The target is an FHA domain-containing protein from a Deltaproteobacteria bacterium. Its site has two parts: a patch of loops and strands in the domain, and a short helix with flanking loops near the end of the chain.

Target sequence: MRFRLRNFTDKNLYPLTGLLKQIGRGMDCDIVIADPAVSRLHARLEKSGEGWVIVDLESRNGTKVNGESVREKILNPGDVIQIGGTSLKFEIDDQAEDPGESTRAGQNQAETPGVFSRLFPRKNKK

The starting design, a 90-residue minibinder: SLNLSPIEAFPAIAEGFQLIKKLVREGDFDPDKFDDDFSGILHIVREHPQFRDEFIIALKRLLERLKRKGASKELLNLVKEYIRKAEAVQ

The predicted pose of the binder on its target:
Amino acid sequence: MRFRLRNFTDKNLYPLTGLLKQIGRGMDCDIVIADPAVSRLHARLEKSGEGWVIVDLESRNGTKVNGESVREKILNPGDVIQIGGTSLKFEIDDQAEDPGESTRAGQNQAETPGVFSRLFPRKNKK
Amino acid sequence: SLNLSPIEAFPAIAEGFQLIKKLVREGDFDPDKFDDDFSGILHIVREHPQFRDEFIIALKRLLERLKRKGASKELLNLVKEYIRKAEAVQ
């Protein structure tokens, strides 16, 4: 079963893949939130079994799940994460492989090159 | 000039870091591949100096991650070189 985060404000979708996702305002985060009230490295999501745990990284404004401040919490589908002024819904990704509209709302995840890759294509030499 | 607005530039920088993080996760410590990506990001940062300090922070964090993963001295020195280059951006 695969999960994603959904940003309530801009409708961006963030499929949760791999073992760890860093969330923050920092440009080196896996999930980058353009919100001044979000710390540069605000929280992380850690895969745990079939689910995910959110861990606050001593953020300035804290991390809430369903209105309650947490240091860490095992997430359940439908949980709402609040960081700064941003709310993110933890939900089942019902189109995890090659979804239609829902994966195109967020970051470029698949074979479509983003702006950086178009400007600085890697040289596939050798 | 790349003709990127600041709204376009920041996501482009973030994409560059995603590519670098993929190399780290896959254990590919080839300094030439990192140099290609770092030089691209730095190019954007030079045209958008407001992102300079965040870039420096991101590079320092990457340096610490690479140290913990046992990256080669050559790669660590490359990252240090880009920190120095970024510190010179005005």
């Amino acid at each position: 079963m695969r999960f994603r985060l959904r940003n309530f404000t801009d409708k961006n979708l963030y499929p949760l893949t791999g073992l760890l996702k860093q969330i923050g305002r920092g440009m080196d985060c896996d999930i980058v939130i353009a919100d001044p009230a979000v710390s540069r490295l605000h929280a992380r999501l850690e895969k745990s079994g079939e689910g995910w745990v959110i861990v606050d990284l001593e953020s300035r404004n804290g991390t809430k799940v369903n209105g309650e401040s947490v240091r860490e919490k095992i997430l359940n589908p439908g949980d709402v994460i609040q960081i700064g002024g941003t709310s993110l819904k933890f939900e089942i990704d019902d189109q995890a492989e090659d979804p239609g509209e829902s994966t195109r709302a967020g970051q470029n995840q698949a074979e479509t090159p983003g702006v950086f890759s178009r400007l600085f294509p890697r040289k596939n030499k050798k | 000039s790349l003709n990127l607005s600041p709204i376009e530039a920041f996501p482009a920088i973030a994409e560059g870091f995603q590519l670098i993080k993929k190399l780290v996760r896959e254990g590919d410590f080839d300094p030439d591949k990192f140099d290609d990506d770092f030089s691209g990001i730095l190019h954007i940062v030079r045209e958008h100096p407001q992102f300079r300090d965040e870039f420096i922070i991101a590079l320092k964090r990457l340096l610490e991650r690479l140290k913990r993963k046992g990256a080669s001295k050559e790669l660590l020195n490359l990252v240090k070189e880009y920190i120095r280059k970024a510190e010179a951006v005005q």

The binder's first and third helices face the patch around target M27, D28 and R40. Its opening loop and first two helices meet target F116, L119 and F120. All structures and changes in binding described here are computed, and none comes from an experiment.

The first variant combines L19E and E54L, and is strongly disfavored by the calculation. Binder L19 ordinarily lies against target F116, while E54, in the third helix, forms a salt bridge with target R40 and a hydrogen bond to the target's M27 backbone. The swaps put charge beside an aromatic ring and remove an ion pair. No reliable complex emerges, and either could be responsible.

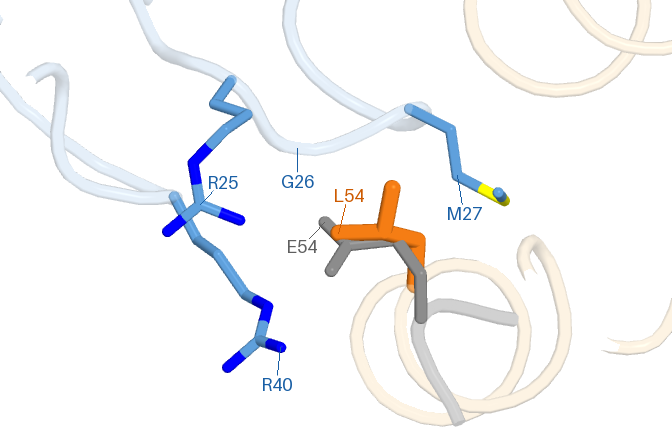
E54L laid onto the earlier pose near target M27 and R40, with the old side chain gray, the new one orange and target residues blue. Here and below, any dashes link polar atoms that lie close in one sampled model; the text follows the consensus of the predictions, so the two can differ.

Pairing G16E with E54L gives a large predicted loss. Binder G16, in the first helix, only grazes target F116, and glutamate adds bulk and charge there. The binder's placement is again uncertain. Losing the bridge to target R40 is a common thread, though not an isolated cause.

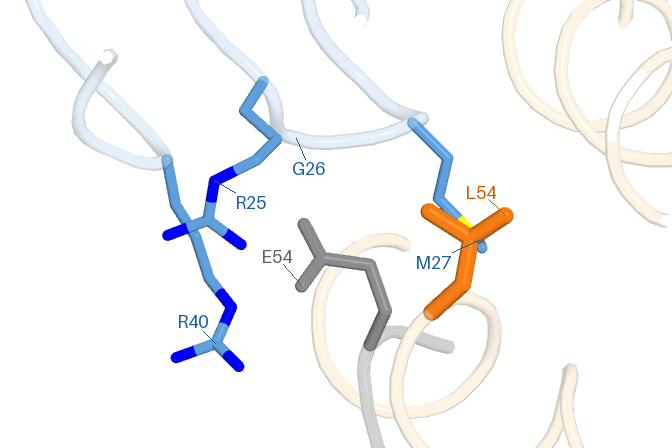
E54L laid onto the earlier pose beside target R25, M27 and R40.

L2Q with I57P is predicted to be highly deleterious. Binder L2 covers target L119 and F120, and I57 leans on target R40. Glutamine makes a greasy contact polar, and proline may disrupt the third helix, but without a dependable model neither explanation can be checked.

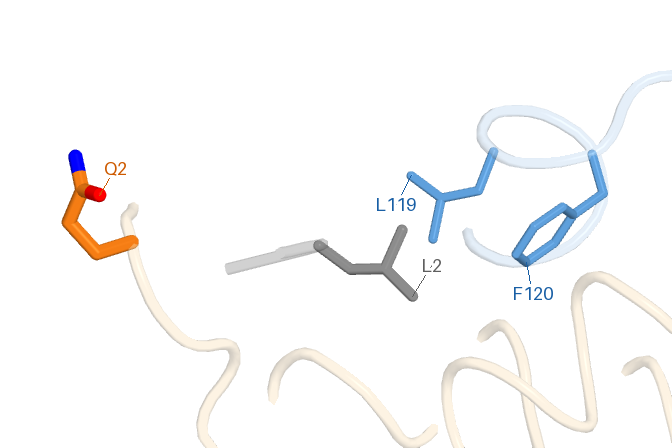
L2Q laid onto the earlier pose beside target L119 and F120.

E54P alone brings a large predicted loss, with no trustworthy docked structure. Proline can neither pair with target R40 nor donate a helical backbone hydrogen bond, so lost charge and distorted shape may both contribute.

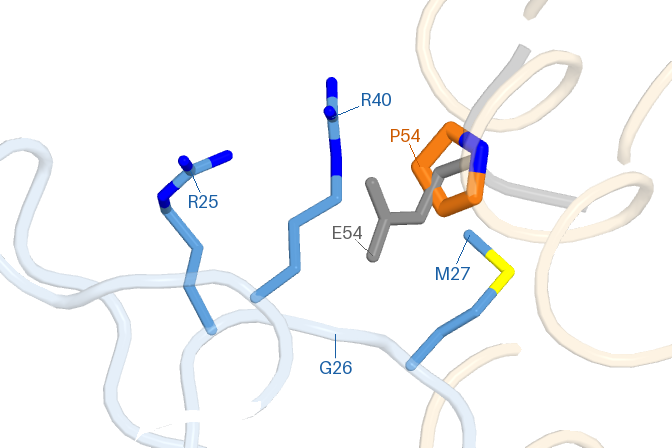
E54P laid onto the earlier pose near target M27 and R40.

I41S together with E54D yields a predicted gain and becomes the best design so far. The shorter aspartate keeps the salt bridge to target R40. It gives up the hydrogen bond to target M27, but no longer sits close to the like charge of target D28, which may relieve repulsion. In the second helix, serine only brushes target F116 where isoleucine rested on it, and binder D37 now meets that ring. The credit cannot be divided between the swaps.

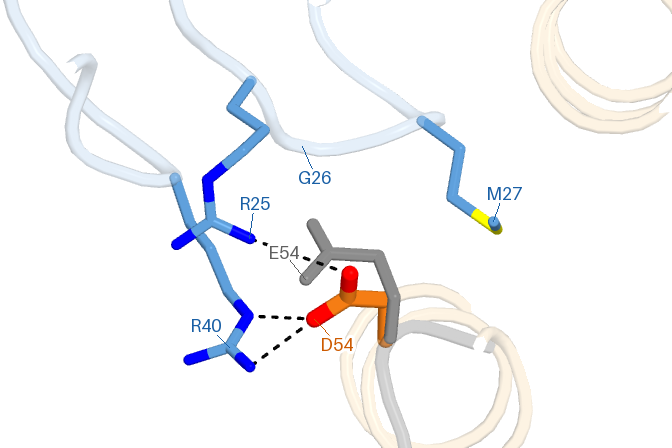
E54D beside target R25, M27 and R40.

The calculation strongly disfavors G16D with I44D. Binder I44 nestles against target F116 and F120, and G16 is also near F116. No convincing complex results, plausibly because carboxylates give up water at great cost and gain little from these rings.

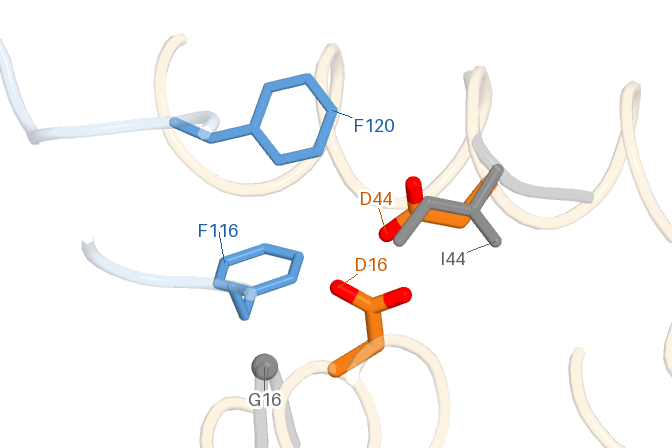
I44D and G16D laid onto the earlier pose beside target F116 and F120.

I57Y produces a large predicted gain and is carried forward. Like isoleucine, the tyrosine lies against target R40, but its broad ring may suit the flat, positive end of arginine better. Elsewhere, binder F10 reaches target A34 and binder F51 regains contact with target M27, so some benefit may come from how the interface settles.

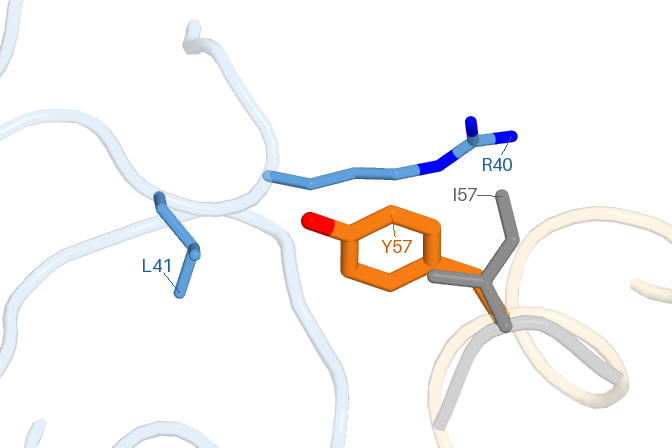
I57Y beside target R40 and L41.

I7T with F10Y is predicted to be beneficial, and both swaps join the best design so far. Binder position 7 makes no lasting target contact with either residue. At position 10, the ring stays against target M27, V32 and A34 while gaining a hydrogen bond to the target's R25 backbone. The added hydroxyl is the likelier cause, although it is not tested alone.

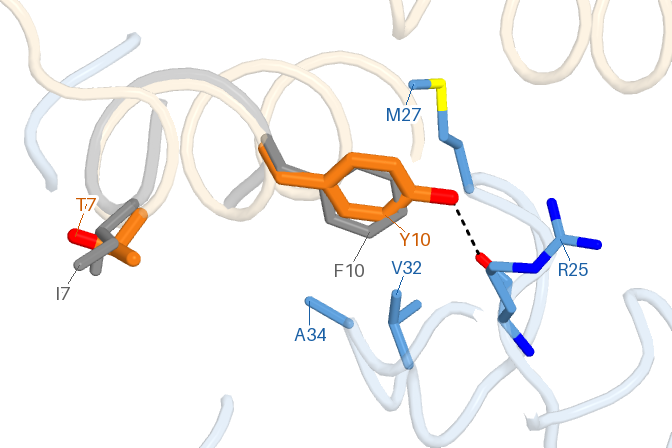
F10Y and I7T, with target R25, M27, V32 and A34.

Combining E15L and K33D leads to a large predicted loss. Binder E15 hydrogen-bonds to the target backbone from G114 through S117, and to the S117 side chain, apparently capping the short helix. Leucine touches target A110 and F116 but makes none of those bonds. Aspartate at binder position 33 also largely lets go of target R122, despite the opposite charges.

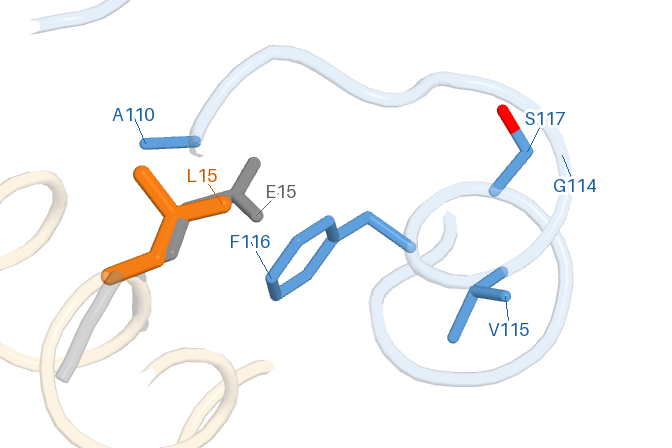
E15L with target A110 and G114 through S117.

G16P is disfavored by the calculation. Proline makes fuller contact with target F116 than glycine does, yet neighboring binder E15 loses its hydrogen bond to the target's V115 backbone. Proline may distort the first helix enough to outweigh the extra contact.

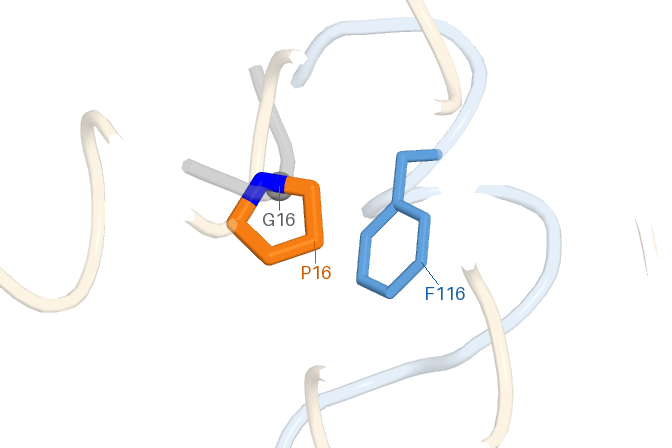
G16P beside target F116.

A58V on its own is predicted to be highly deleterious. Binder A58, in the third helix, sits against target D28, and valine reaches target M27 as well. However, binder F17 loses touch with target D28, and the salt bridge from binder D36 to target K123 disappears. The branched side chain probably crowds a tight spot and shifts the binder.

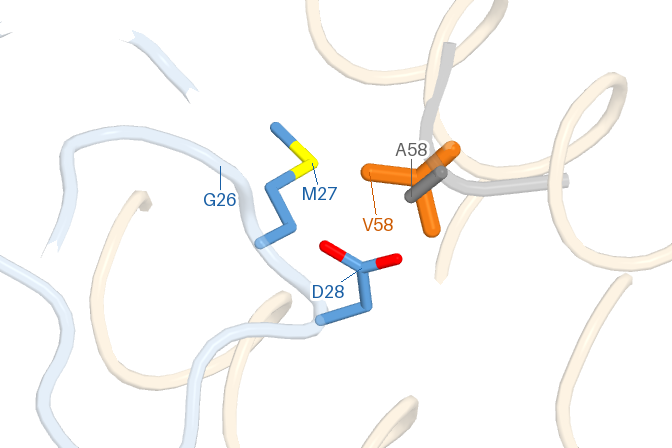
A58V beside target G26, M27 and D28.

H43R with A58V also gives a large predicted loss. Arginine keeps the contact that binder H43 has with target F120, while valine again meets target M27 and D28, and binder R61 loses its hydrogen bond to target Q22. Since A58V suffices for such a loss, little can be inferred about H43R.

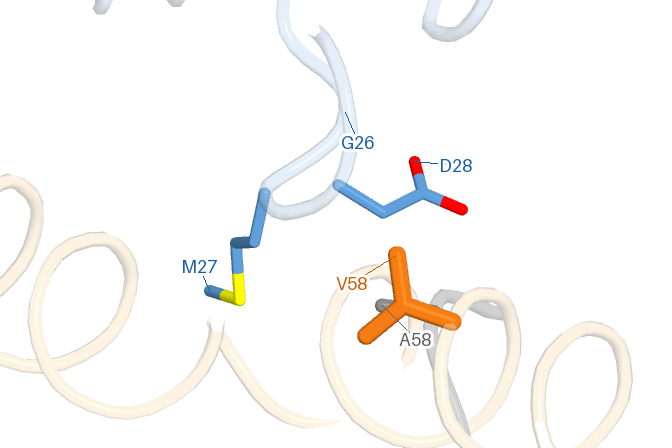
A58V against target M27 and D28, in the variant carrying H43R.

The pair L19K and A58V is strongly disfavored by the calculation. Lysine preserves leucine's contact with target F116 but brings positive charge close to target R122. Repulsion there may add to the cost of valine, which once more presses against target M27 and D28.

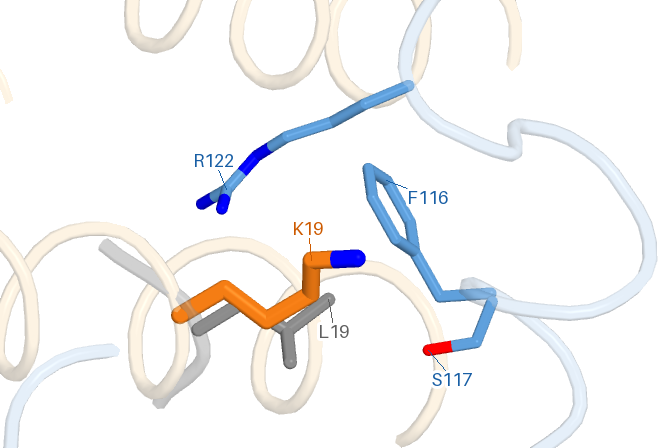
L19K near target F116, S117 and R122.

For F17Y with S41R, the result is a large predicted loss. Tyrosine retains phenylalanine's contacts with target M27 and D28, and arginine covers target F116 more than serine does. Meanwhile, binder L23, K33 and D36 all lose contact with target R122. The new arginine may displace that like-charged residue, or the hydroxyl may fit poorly; this variant cannot separate the two.

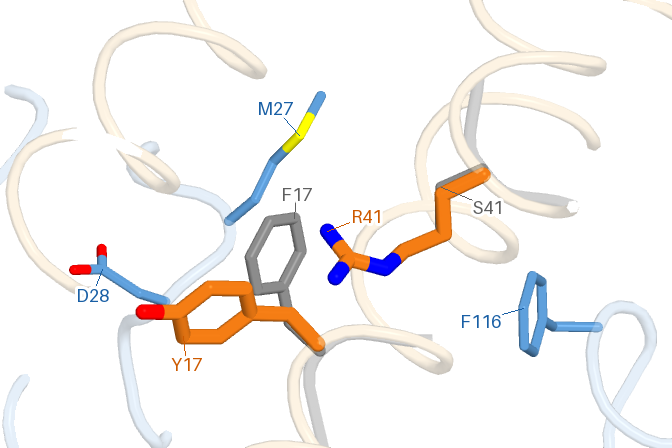
F17Y and S41R with target M27, D28 and F116.

E15S plus A58D is predicted to be very deleterious, and the binder finds no well-defined position. Serine is probably too short to replace glutamate's bonds to the target helix, while aspartate puts negative charge where alanine meets target D28.

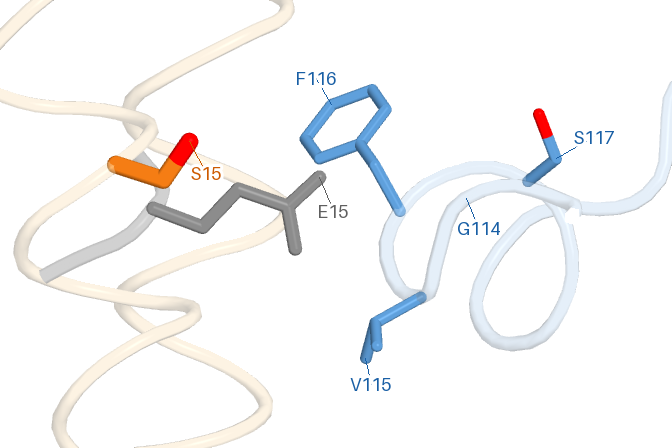
E15S near target G114 through S117.

A large predicted loss follows K33E with A58W, again without a credible complex. Binder K33 lies along target R122, so an acid there might look attractive. Any benefit could be hidden by tryptophan, which seems far too bulky for the space beside target D28.

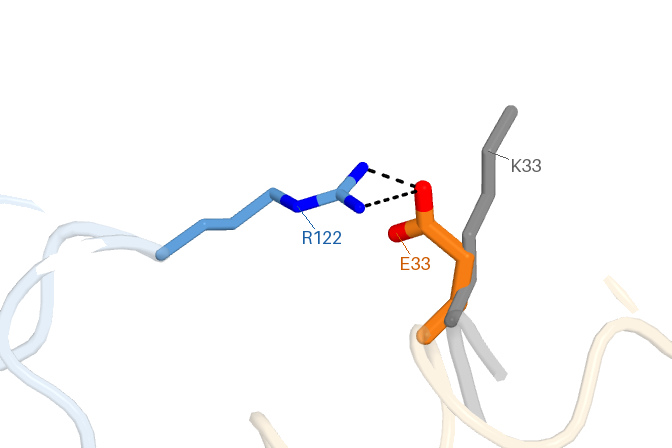
K33E beside target R122.

L4N with F17L is heavily disfavored by the calculation. Binder L4 touches target L119, and F17 spans target M27 and D28. Both swaps plausibly reduce nonpolar coverage, but the modelled complex is too uncertain to show which matters.

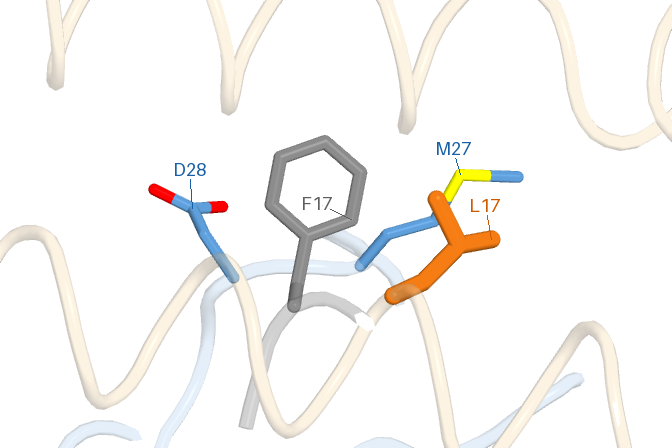
F17L laid onto the earlier pose beside target M27 and D28.

The best design overall carries I7T, F10Y, I41S, E54D and I57Y. It shows a large predicted gain over the start, and its interface is modelled with confidence.

Final sequence: SLNLSPTEAYPAIAEGFQLIKKLVREGDFDPDKFDDDFSGSLHIVREHPQFRDDFIYALKRLLERLKRKGASKELLNLVKEYIRKAEAVQ

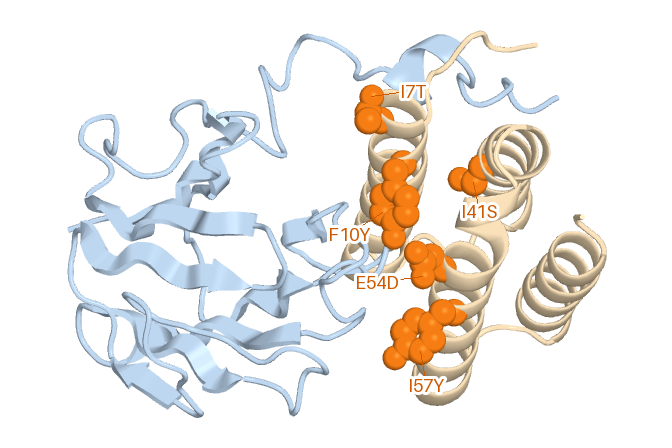
The whole final complex, with the target pale blue, the binder pale orange and side chains that differ from the start as orange spheres.

At the target's loop patch, the predictions favor an aromatic residue at binder position 57 against target R40, the clearest single improvement. They also favor a short acid at 54, which finally bridges target R25 and R40, and a tyrosine at 10 that bonds to the target backbone, though each arrives with a second swap. Binder F17 stays over target M27, and a small alanine at 58 appears to suit the space beside target D28.

At the target's short helix, the predictions favor keeping glutamate at binder position 15 for its hydrogen bonds, glycine at 16, and nonpolar side chains at 2, 4, 19 and 44 against target F116, L119 and F120. Most of that evidence comes from paired swaps. They argue against proline in the contacting helices, added bulk at 58, loss of the acid at 54, and new charges beside the target's aromatic rings.